# Side-chain requirements of a minibinder against a bacterial spermidine acetyltransferase

The target is a bacterial spermidine acetyltransferase, with the sequence: MVTLIDINKDNWEICAELSVSDVQAQFIASNLYSIAEVQFLPSFKLKGISYNNELAGMVMYGIDPDDGNYWIYRFMIDVFFQGKGIGKQAMALVIDDIKANNHQHIPLLIVGYHQDNKLAHYFYQRSGFNFQRVADWGENIAQLQLV

The starting design is a 73-residue minibinder: MTREERIREIVGRVAEELKDDPNAMSKEELLSIAKSGANFDFDQEDINDLISILKEEDEPRDRSLIRYLELMR

The two are predicted to dock like this:
């Protein structure tokens, strides 16, 4: 069973340790960075992705202060949770949560991913996102209609 | 063998198999994509569908990714 859960004082360290157990320490874009970043983004949520009462992933989403659309900034399932289809279940929960809280009637949910990342492209396409353009900073931009 | 060790092994194998292909992804580029893909937790049906889509698109750079996915299956 996949659910979205709050990140709090009891589980934030577990969240920060996901996907960085031994080979990812050299990369800056960590869950720890996201936990720190969300403190400065008041319209964003950082949620844990729980699988059968175990913390299996993290997602960070909210209303972008620059363009006013919803965005998912970060989405990850820990590498130890594999072959279970958790990603698509978690994404459906995130989209449902956004729609349920979209009292401002914001029409779009946006994601960005590297142009060469066909795996991200496939994942978002299967989740209902449609490719729109390449951003000035070089990422593919895809969008999902919320309304 | 950990999943992370398997990913690195297969990426290395793909880089060696395609070392003479001027359109092949670098080892570092393929590793970055492979790690990103692990974070979505695809099932086997998704992997098979993705291989089929990539083969139909027939982009030269995708040979590296297709081979990686075939070896991960």
């Amino acid at each position: 069973m996949v659910t979205l859960i709050d990140i709090n004082k009891d589980n934030w360290e577990i969240c920060a340790e996901l996907s960085v157990s031994d080979v990812q320490a050299q990369f800056i874009a960590s869950n720890l960075y996201s936990i720190a970043e969300v403190q400065f983004l008041p319209s964003f949520k950082l949620k844990g992705i729980s699988y059968n009462n175990e913390l299996a992933g993290m997602v960070m989403y909210g209303i972008d202060p620059d363009d006013g659309n919803y965005w998912i900034y970060r989405f990850m399932i820990d590498v130890f949770f594999q072959g279970k289809g958790i990603g698509k279940q978690a994404m459906a929960l995130v989209i449902d949560d956004i729609k349920a809280n979209n009292h401002q009637h914001i029409p779009l949910l946006i994601v960005g991913y590297h142009q060469d990342n066909k795996l991200a492209h496939y994942f978002y396409q299967r989740s209902g996102f449609n490719f729109q353009r390449v951003a000035d900073w070089g990422e593919n931009i895809a969008q999902l209609q919320l309304v | 063998m950990t999943r992370e060790e398997r990913i690195r092994e297969i990426v290395g194998r793909v880089a060696e198999e395609l070392k003479d292909d001027p359109n092949a992804m670098s080892k570092e580029e393929l590793l970055s994509i492979a790690k990103s893909g692990a974070n979505f937790d695809f099932d086997q049906e998704d992997i098979n569908d993705l291989i089929s889509i990539l083969k139909e698109e027939d982009e030269p750079r995708d040979r590296s990714l297709i081979r990686y996915l075939e070896l991960m299956r």

The site centres on a target loop, Gln82 to Gly85, which leads into a helix carrying Ile86, Gly87 and Lys88. Nearby, the target's strand from Phe75 to Ile77 and its helix from Lys118 to Arg126 offer a hydrophobic surface bordered by positive charges. The target loop from Ser19 to Gln24 forms a flank.

In the starting binder, Phe40 at the end of helix 2 and the loop residues Asp41 and Phe42 occupy the centre. Helices 3 and 4 meet the target's Lys118 helix, while helix 1 and part of helix 2 face the flank.

All structures and outcomes here are computed rather than measured, with each mutation judged by how a predictive model rates the resulting interface. Every variant is made from the best design so far, the incumbent, and compared with it. Residues belong to the binder unless assigned to the target.

## Around the hydrophobic surface

Ser32Lys, in helix 2, is predicted to be harmless, ranking about level with the starting design. The serine has no steady partner, whereas the longer lysine reaches target Phe27. This added contact apparently contributes little, and the mutation is not kept.

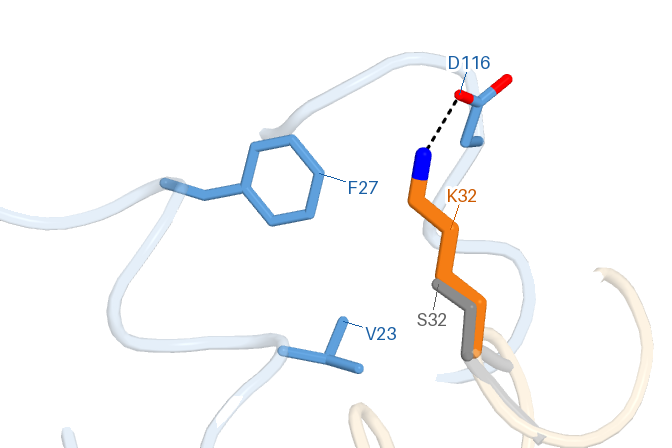
Ser32Lys near target Val23, Phe27 and Asp116, with the old binder laid onto the new pose; in close-ups the old side chain is gray, the new one orange and target residues blue. These views use one predicted model apiece and draw its polar contacts as dashes; the description keeps to bonds found in a majority of the models.

Leu65Val, in helix 4, leaves the ranking essentially unchanged. Leucine rests against target Lys118 and Leu119, while the shorter valine only grazes the latter. Close packing here seems dispensable, but removing it gains nothing, so Leu65 stays.

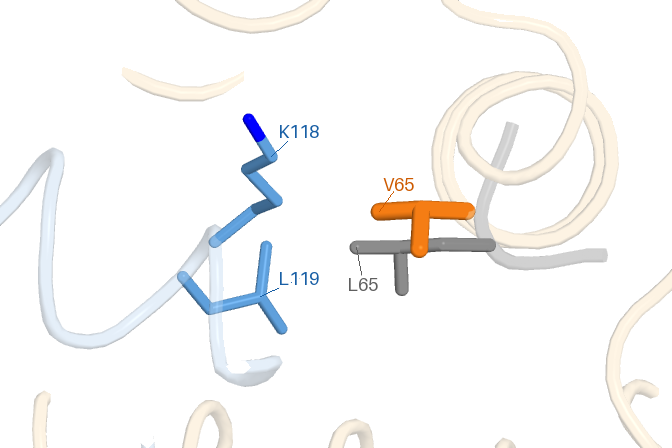
Leu65Val beside target Lys118 and Leu119.

Phe42Val, in the loop after helix 2, ranks worse. The phenylalanine lies against target Leu119, Tyr122 and Phe123, and with valine the model cannot place the binder with confidence. Valine is hydrophobic too, but probably too small to span this surface. The starting design remains the incumbent.

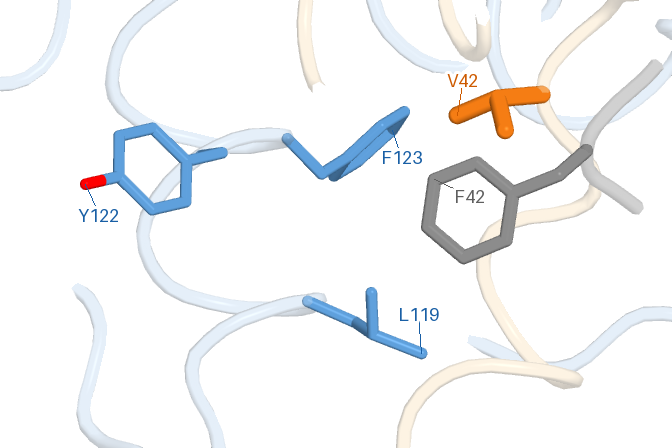
Phe42Val with target Leu119, Tyr122 and Phe123.

## The flanking loop

Lys35Phe, in helix 2, is predicted to boost binding. Lysine packs against target Gln24 alone, whereas phenylalanine keeps that contact and extends to target Ser21 and Val79. A rigid ring plausibly covers more of the flank than a flexible, charged chain can, and at a lower cost in shed water. This variant becomes the incumbent.

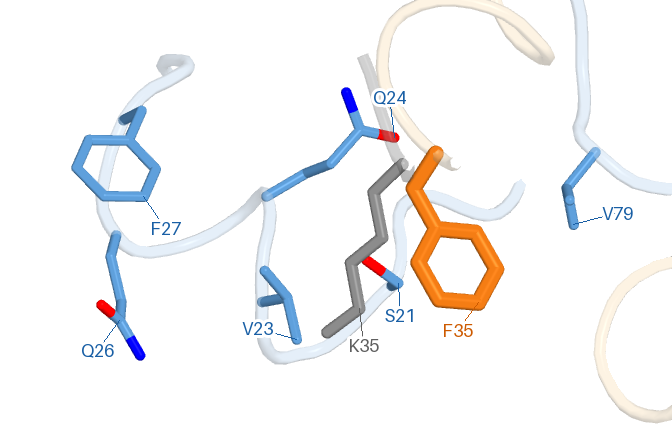
Lys35Phe among target Ser21, Val23, Gln24 and Val79.

With Arg8His, in helix 1, the design is less likely to bind, by the model. Arginine only brushes target Ser21, and histidine is similarly marginal against target Val23. Elsewhere, a backbone hydrogen bond between Asp41 and target Gly85 disappears. The effect may be indirect, since the local contacts do not explain it. Arg8 is retained.

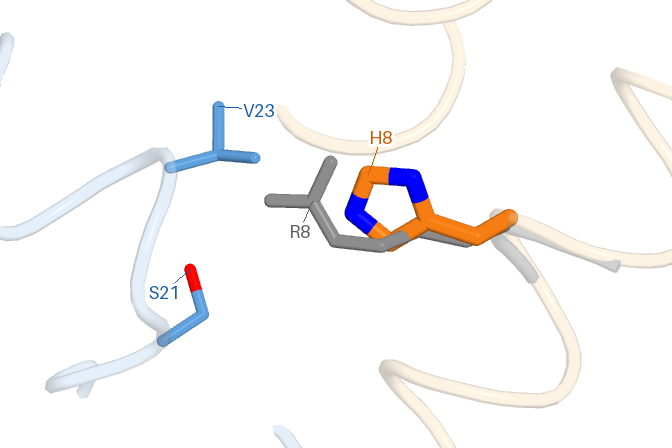
Arg8His near target Ser21 and Val23.

## The centre and its supporting helices

Asp49Pro, within helix 3, is predicted to be harmful. The aspartate forms a salt bridge with target Arg126, while proline makes no lasting contact. Although Arg3 gains packing against target Gly83, the centre loosens: the backbone hydrogen bonds from Asn39 to target Ile77 and from Phe40 to target Gly87 are lost, as is the packing of Asp41 against target Ile77. Proline lacks the amide hydrogen that a helix uses, so a distorted backbone may matter more than the missing charge. The mutation is discarded.

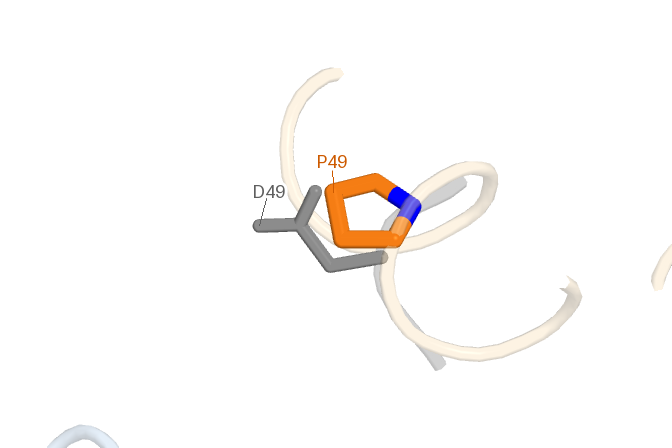
Asp49Pro, with the old binder laid onto the new pose and no target residue near enough to draw.

Ala34Lys, in helix 2, ranks far worse. Alanine makes only glancing contact with target Leu119, and the lysine variant yields no reliable complex. A likely reading is that a long, charged side chain cannot be accommodated beside this hydrophobic surface. A residue can thus matter by being small, and Ala34 stays.

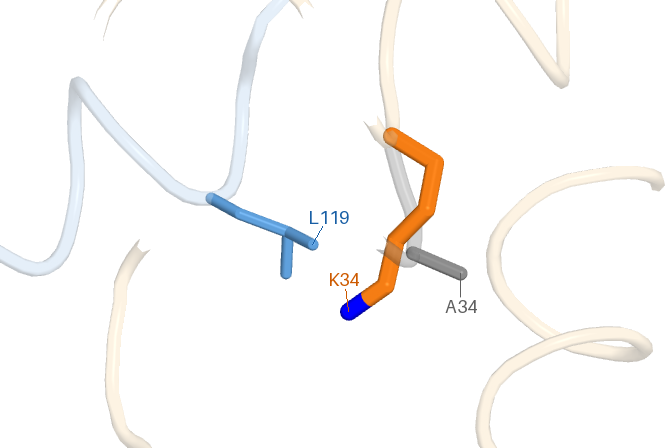
Ala34Lys beside target Leu119.

Phe40Trp diminishes predicted binding. Phenylalanine sits among target Phe75, Ala120, Phe123 and Tyr124, with its backbone bonded to target Gly87. Tryptophan keeps much of this packing but loses target Tyr124 and the backbone bond. Asn39 also trades its bond to target Ile77 for one to the backbone of target Phe75, and Asp41 loses its main-chain bond to target Gly85. The larger ring appears to push the adjoining backbone out of position, and it is not adopted.

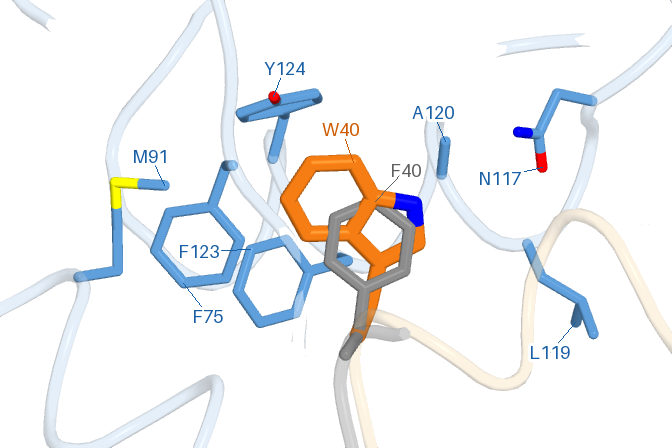
Phe40Trp among target Phe75, Ala120, Phe123 and Tyr124.

Asp41Lys makes the design far less likely to bind, by the model. The aspartate hydrogen-bonds to the target backbone at Gly83, Lys84, Gly85 and Ile86, whereas with lysine no dependable binding arrangement emerges. Where a loop enters a helix, free backbone amides often form a cradle for an anion. That is probably the case here, making a positive side chain a poor match. The incumbent stands.

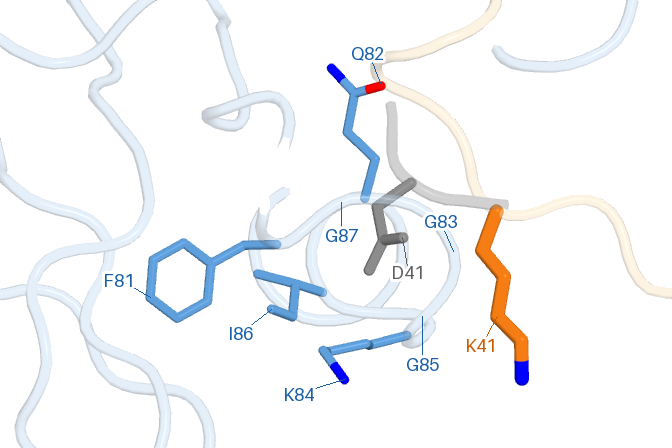
Asp41Lys at the target segment from Phe81 to Gly87.

Leu50Asn, in helix 3, ranks far better. Asparagine preserves the leucine's packing against target Leu119 and Tyr122 and adds a hydrogen bond to target Arg126. The surrounding contacts shift as well: Asp46 now packs against target Arg126, Leu54 meets target Tyr122, and Glu57 hydrogen-bonds to that tyrosine. In exchange, Phe42 loses contact with target Tyr122, and Asp49 gives up its salt bridge to target Arg126.

Position 50 lies where the hydrophobic surface meets its charged border. A compact amide may suit both environments and let helix 3 settle more closely along the target. Asn50 joins Phe35 in the incumbent.

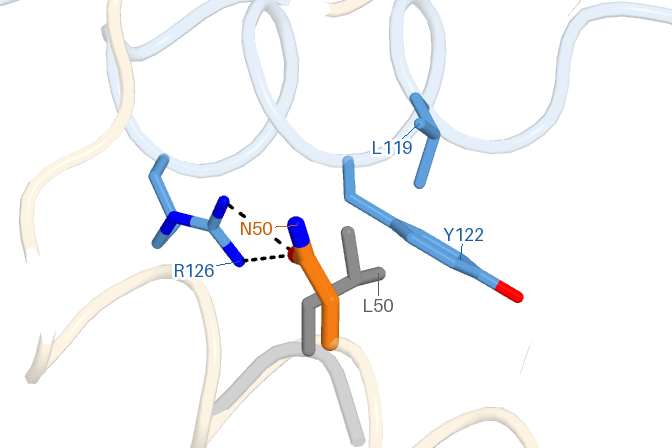
Leu50Asn with target Leu119, Tyr122 and Arg126.

Phe40Asp is predicted to be very harmful. The ring's packing and the backbone bond to target Gly87 give way to a faint contact with target Leu119. Asn39 loses its bond to target Ile77, and Arg3 its bond to target Gln82. New hydrogen bonds from Asp41 to target Gly87 and from Asp46 to target Arg126 do not compensate. Aspartate presumably leaves the hydrophobic pocket empty because its charge is costly to bury, and Phe40 is kept.

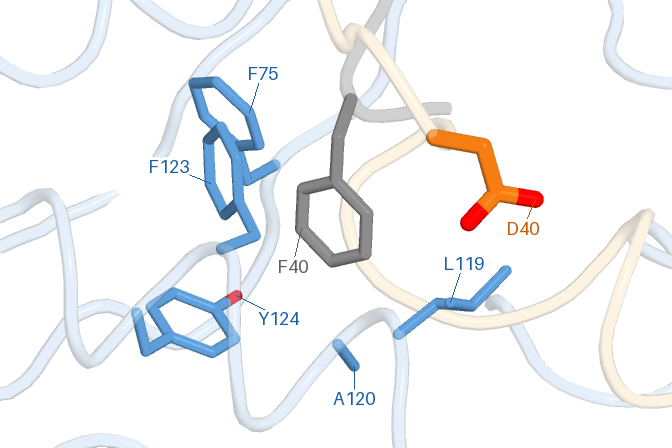
Phe40Asp with target Phe75, Leu119, Ala120, Phe123 and Tyr124.

Asp41Glu greatly diminishes predicted binding. Glutamate still bonds to the backbone of target Gly83, Lys84 and Gly85, but no longer engages target Ile86 or packs against target Ile77 and Gln82. The main-chain bonds from position 41 to target Gly85 and from Asn39 to target Ile77 also go. Since the charge is unchanged, the extra methylene is the likely cause: the cradle seems to need a carboxylate held close to the binder's backbone. Asp41 stays.

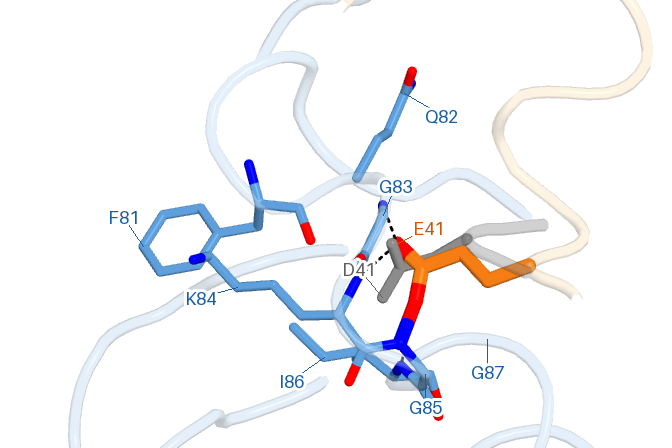
Asp41Glu at the target segment from Phe81 to Gly87.

## The charged border and the rim

With Asp46Thr, in helix 3, the design ranks far worse. Aspartate forms salt bridges with target Lys88 and Arg126, and the threonine variant cannot be docked with any certainty. A neutral side chain cannot replace these bridges, which probably tie the binder to both target helices at once. The mutation is rejected.

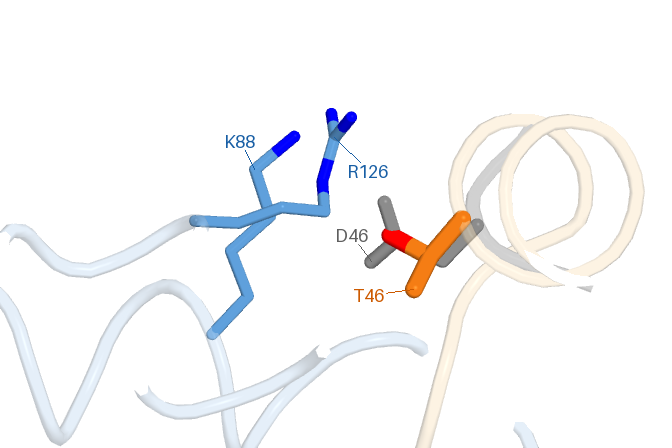
Asp46Thr with target Lys88 and Arg126.

Arg3His/Phe35Tyr/Asn50Ile/Leu54Ala, spread across helices 1 to 3, ranks worse. His3 packs against target Gln82 and Gly83 but lacks the arginine's hydrogen bond and its contact with target Val79. Tyr35 gains a backbone hydrogen bond with target Gln24 while losing target Ser21. Ile50 retains only target Tyr122, which Ala54 scarcely reaches.

Asp49 recovers its salt bridge to target Arg126, but the main-chain bonds of Asn39 and Asp41 to target Ile77 and Gly85 are lost. Removing the Asn50 hydrogen bond is a plausible contributor, although no single mutation can be blamed. None is carried forward.

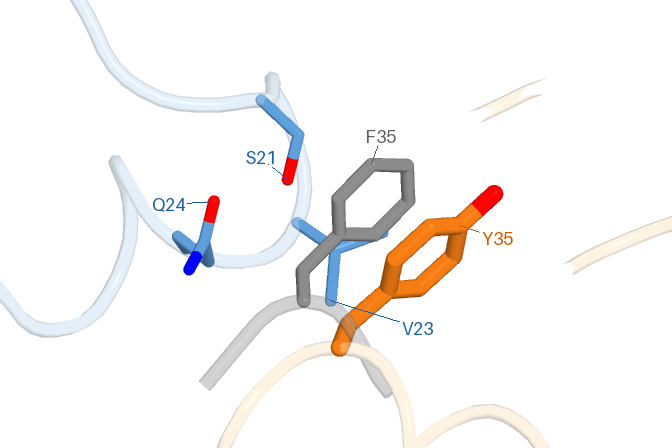
Phe35Tyr beside target Ser21, Val23 and Gln24.

Ala38Ser/Asn39Asp/Asp49Asn/Leu69Asn is far less likely to bind, by the model. In the incumbent, Ala38 and Asp49 lie just within reach of target Gln82 and Arg126, respectively. Asn39 packs against target Met76 and pairs with the backbone of target Ile77, while Leu69, in helix 4, covers target Leu119. The variant's placement is too uncertain for new contacts to be read. A charge beside the target strand or a polar group on the hydrophobic surface could be responsible, but the effects cannot be separated. The incumbent is unchanged.

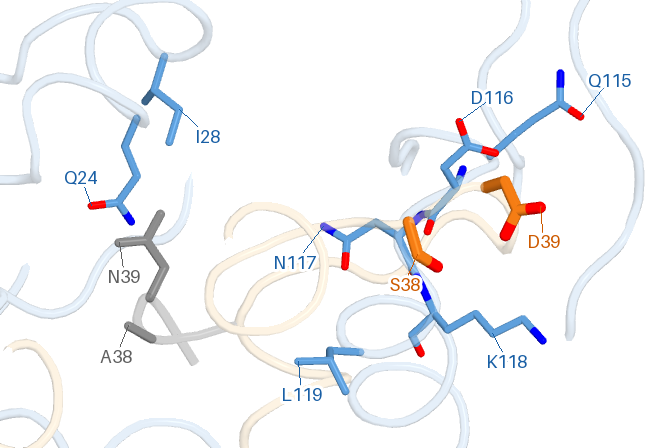
Asn39Asp and Ala38Ser near target Gln24, Ile28 and Gln115 to Leu119, with the variant laid onto the earlier design's pose.

## The contacts of helices 1 and 2

Arg3Gln/Glu4Gln/Ser32Lys/Ser36Gly is predicted to be helpful. Gln3 loses the hydrogen bond to target Gln82 but keeps packing against it and target Val79, and adds target Phe80. Gln4 retains contact with target Ser21 while gaining target Val79 and a hydrogen bond to target Ser19. Lys32, like the serine before it, hardly meets the target, and Gly36 gives up a hydrogen bond to target Asn117.

Elsewhere, Glu29 no longer sits close to the like charge of target Asp116, and Glu59 loses a salt bridge to target Lys118. Asp46 and Glu57 gain packing against target Lys88 and Tyr122, respectively. A closer fit of the neutral glutamines on the flank may explain the improvement, but the credit belongs to the set, which passes whole into the incumbent.

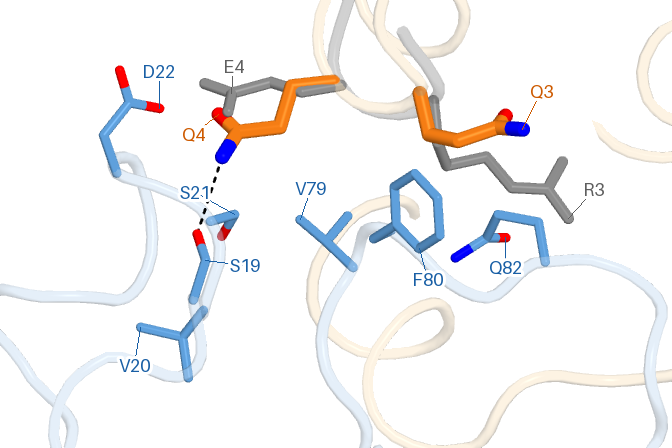
Arg3Gln and Glu4Gln with target Ser19 to Asp22, Val79, Phe80 and Gln82.

Phe40Asp, now made in this incumbent, again ranks far worse. Of the phenylalanine's contacts, aspartate keeps only target Phe123. Asp41 gains packing against target Gly85 but loses its main-chain bond there and its packing against target Ile86, and Gln4 loses its bond to target Ser19. The altered flank evidently cannot make up for a vacated pocket, and the mutation is discarded.

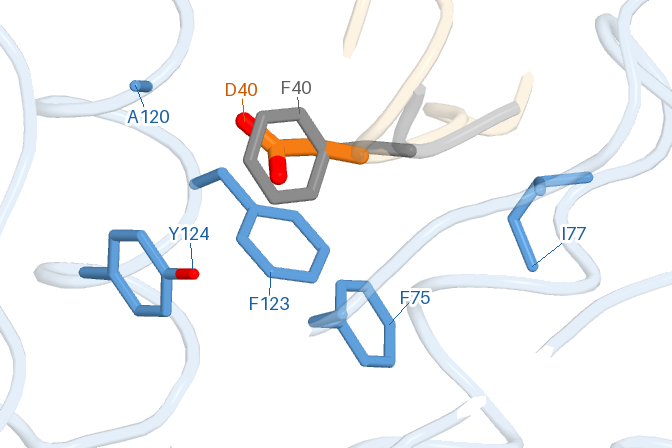
Phe40Asp with target Phe75, Ile77, Ala120, Phe123 and Tyr124.

## The interface as a whole

The best design overall carries Arg3Gln/Glu4Gln/Ser32Lys/Lys35Phe/Ser36Gly/Leu50Asn. It ranks far better than the start, and its interface is predicted with confidence.

Its sequence is: MTQQERIREIVGRVAEELKDDPNAMSKEELLKIAFGGANFDFDQEDINDNISILKEEDEPRDRSLIRYLELMR

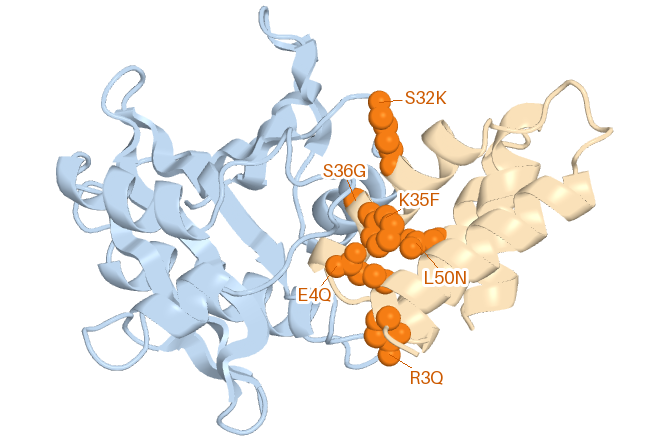
The whole final complex, with the target pale blue, the binder pale orange and the side chains that differ from the start as orange spheres.

The predictions favor a closely fitted centre: phenylalanine at position 40 for the hydrophobic pocket, aspartate at 41 for the backbone of target Gly83 to Ile86, and a large hydrophobic residue such as phenylalanine at 42. They also favor an intact backbone pairing between Asn39 and target Ile77, which several poorer variants lose.

Around this centre, the preferred binder offers aspartate at 46 to target Lys88 and Arg126, asparagine at 50 where packing and hydrogen bonding meet, and phenylalanine at 35 against the flank. Glutamines at 3 and 4 are supported only together with Lys32 and Gly36, while position 65 tolerates a smaller hydrophobic residue.

The changes to avoid, by the model, are added bulk or negative charge at 40, a longer or positive side chain at 41, a small one at 42, loss of the carboxylate at 46, lysine at 34, histidine at 8 and proline at 49. Even conservative substitutions fare poorly at the centre, and the predicted gains come from the positions around it.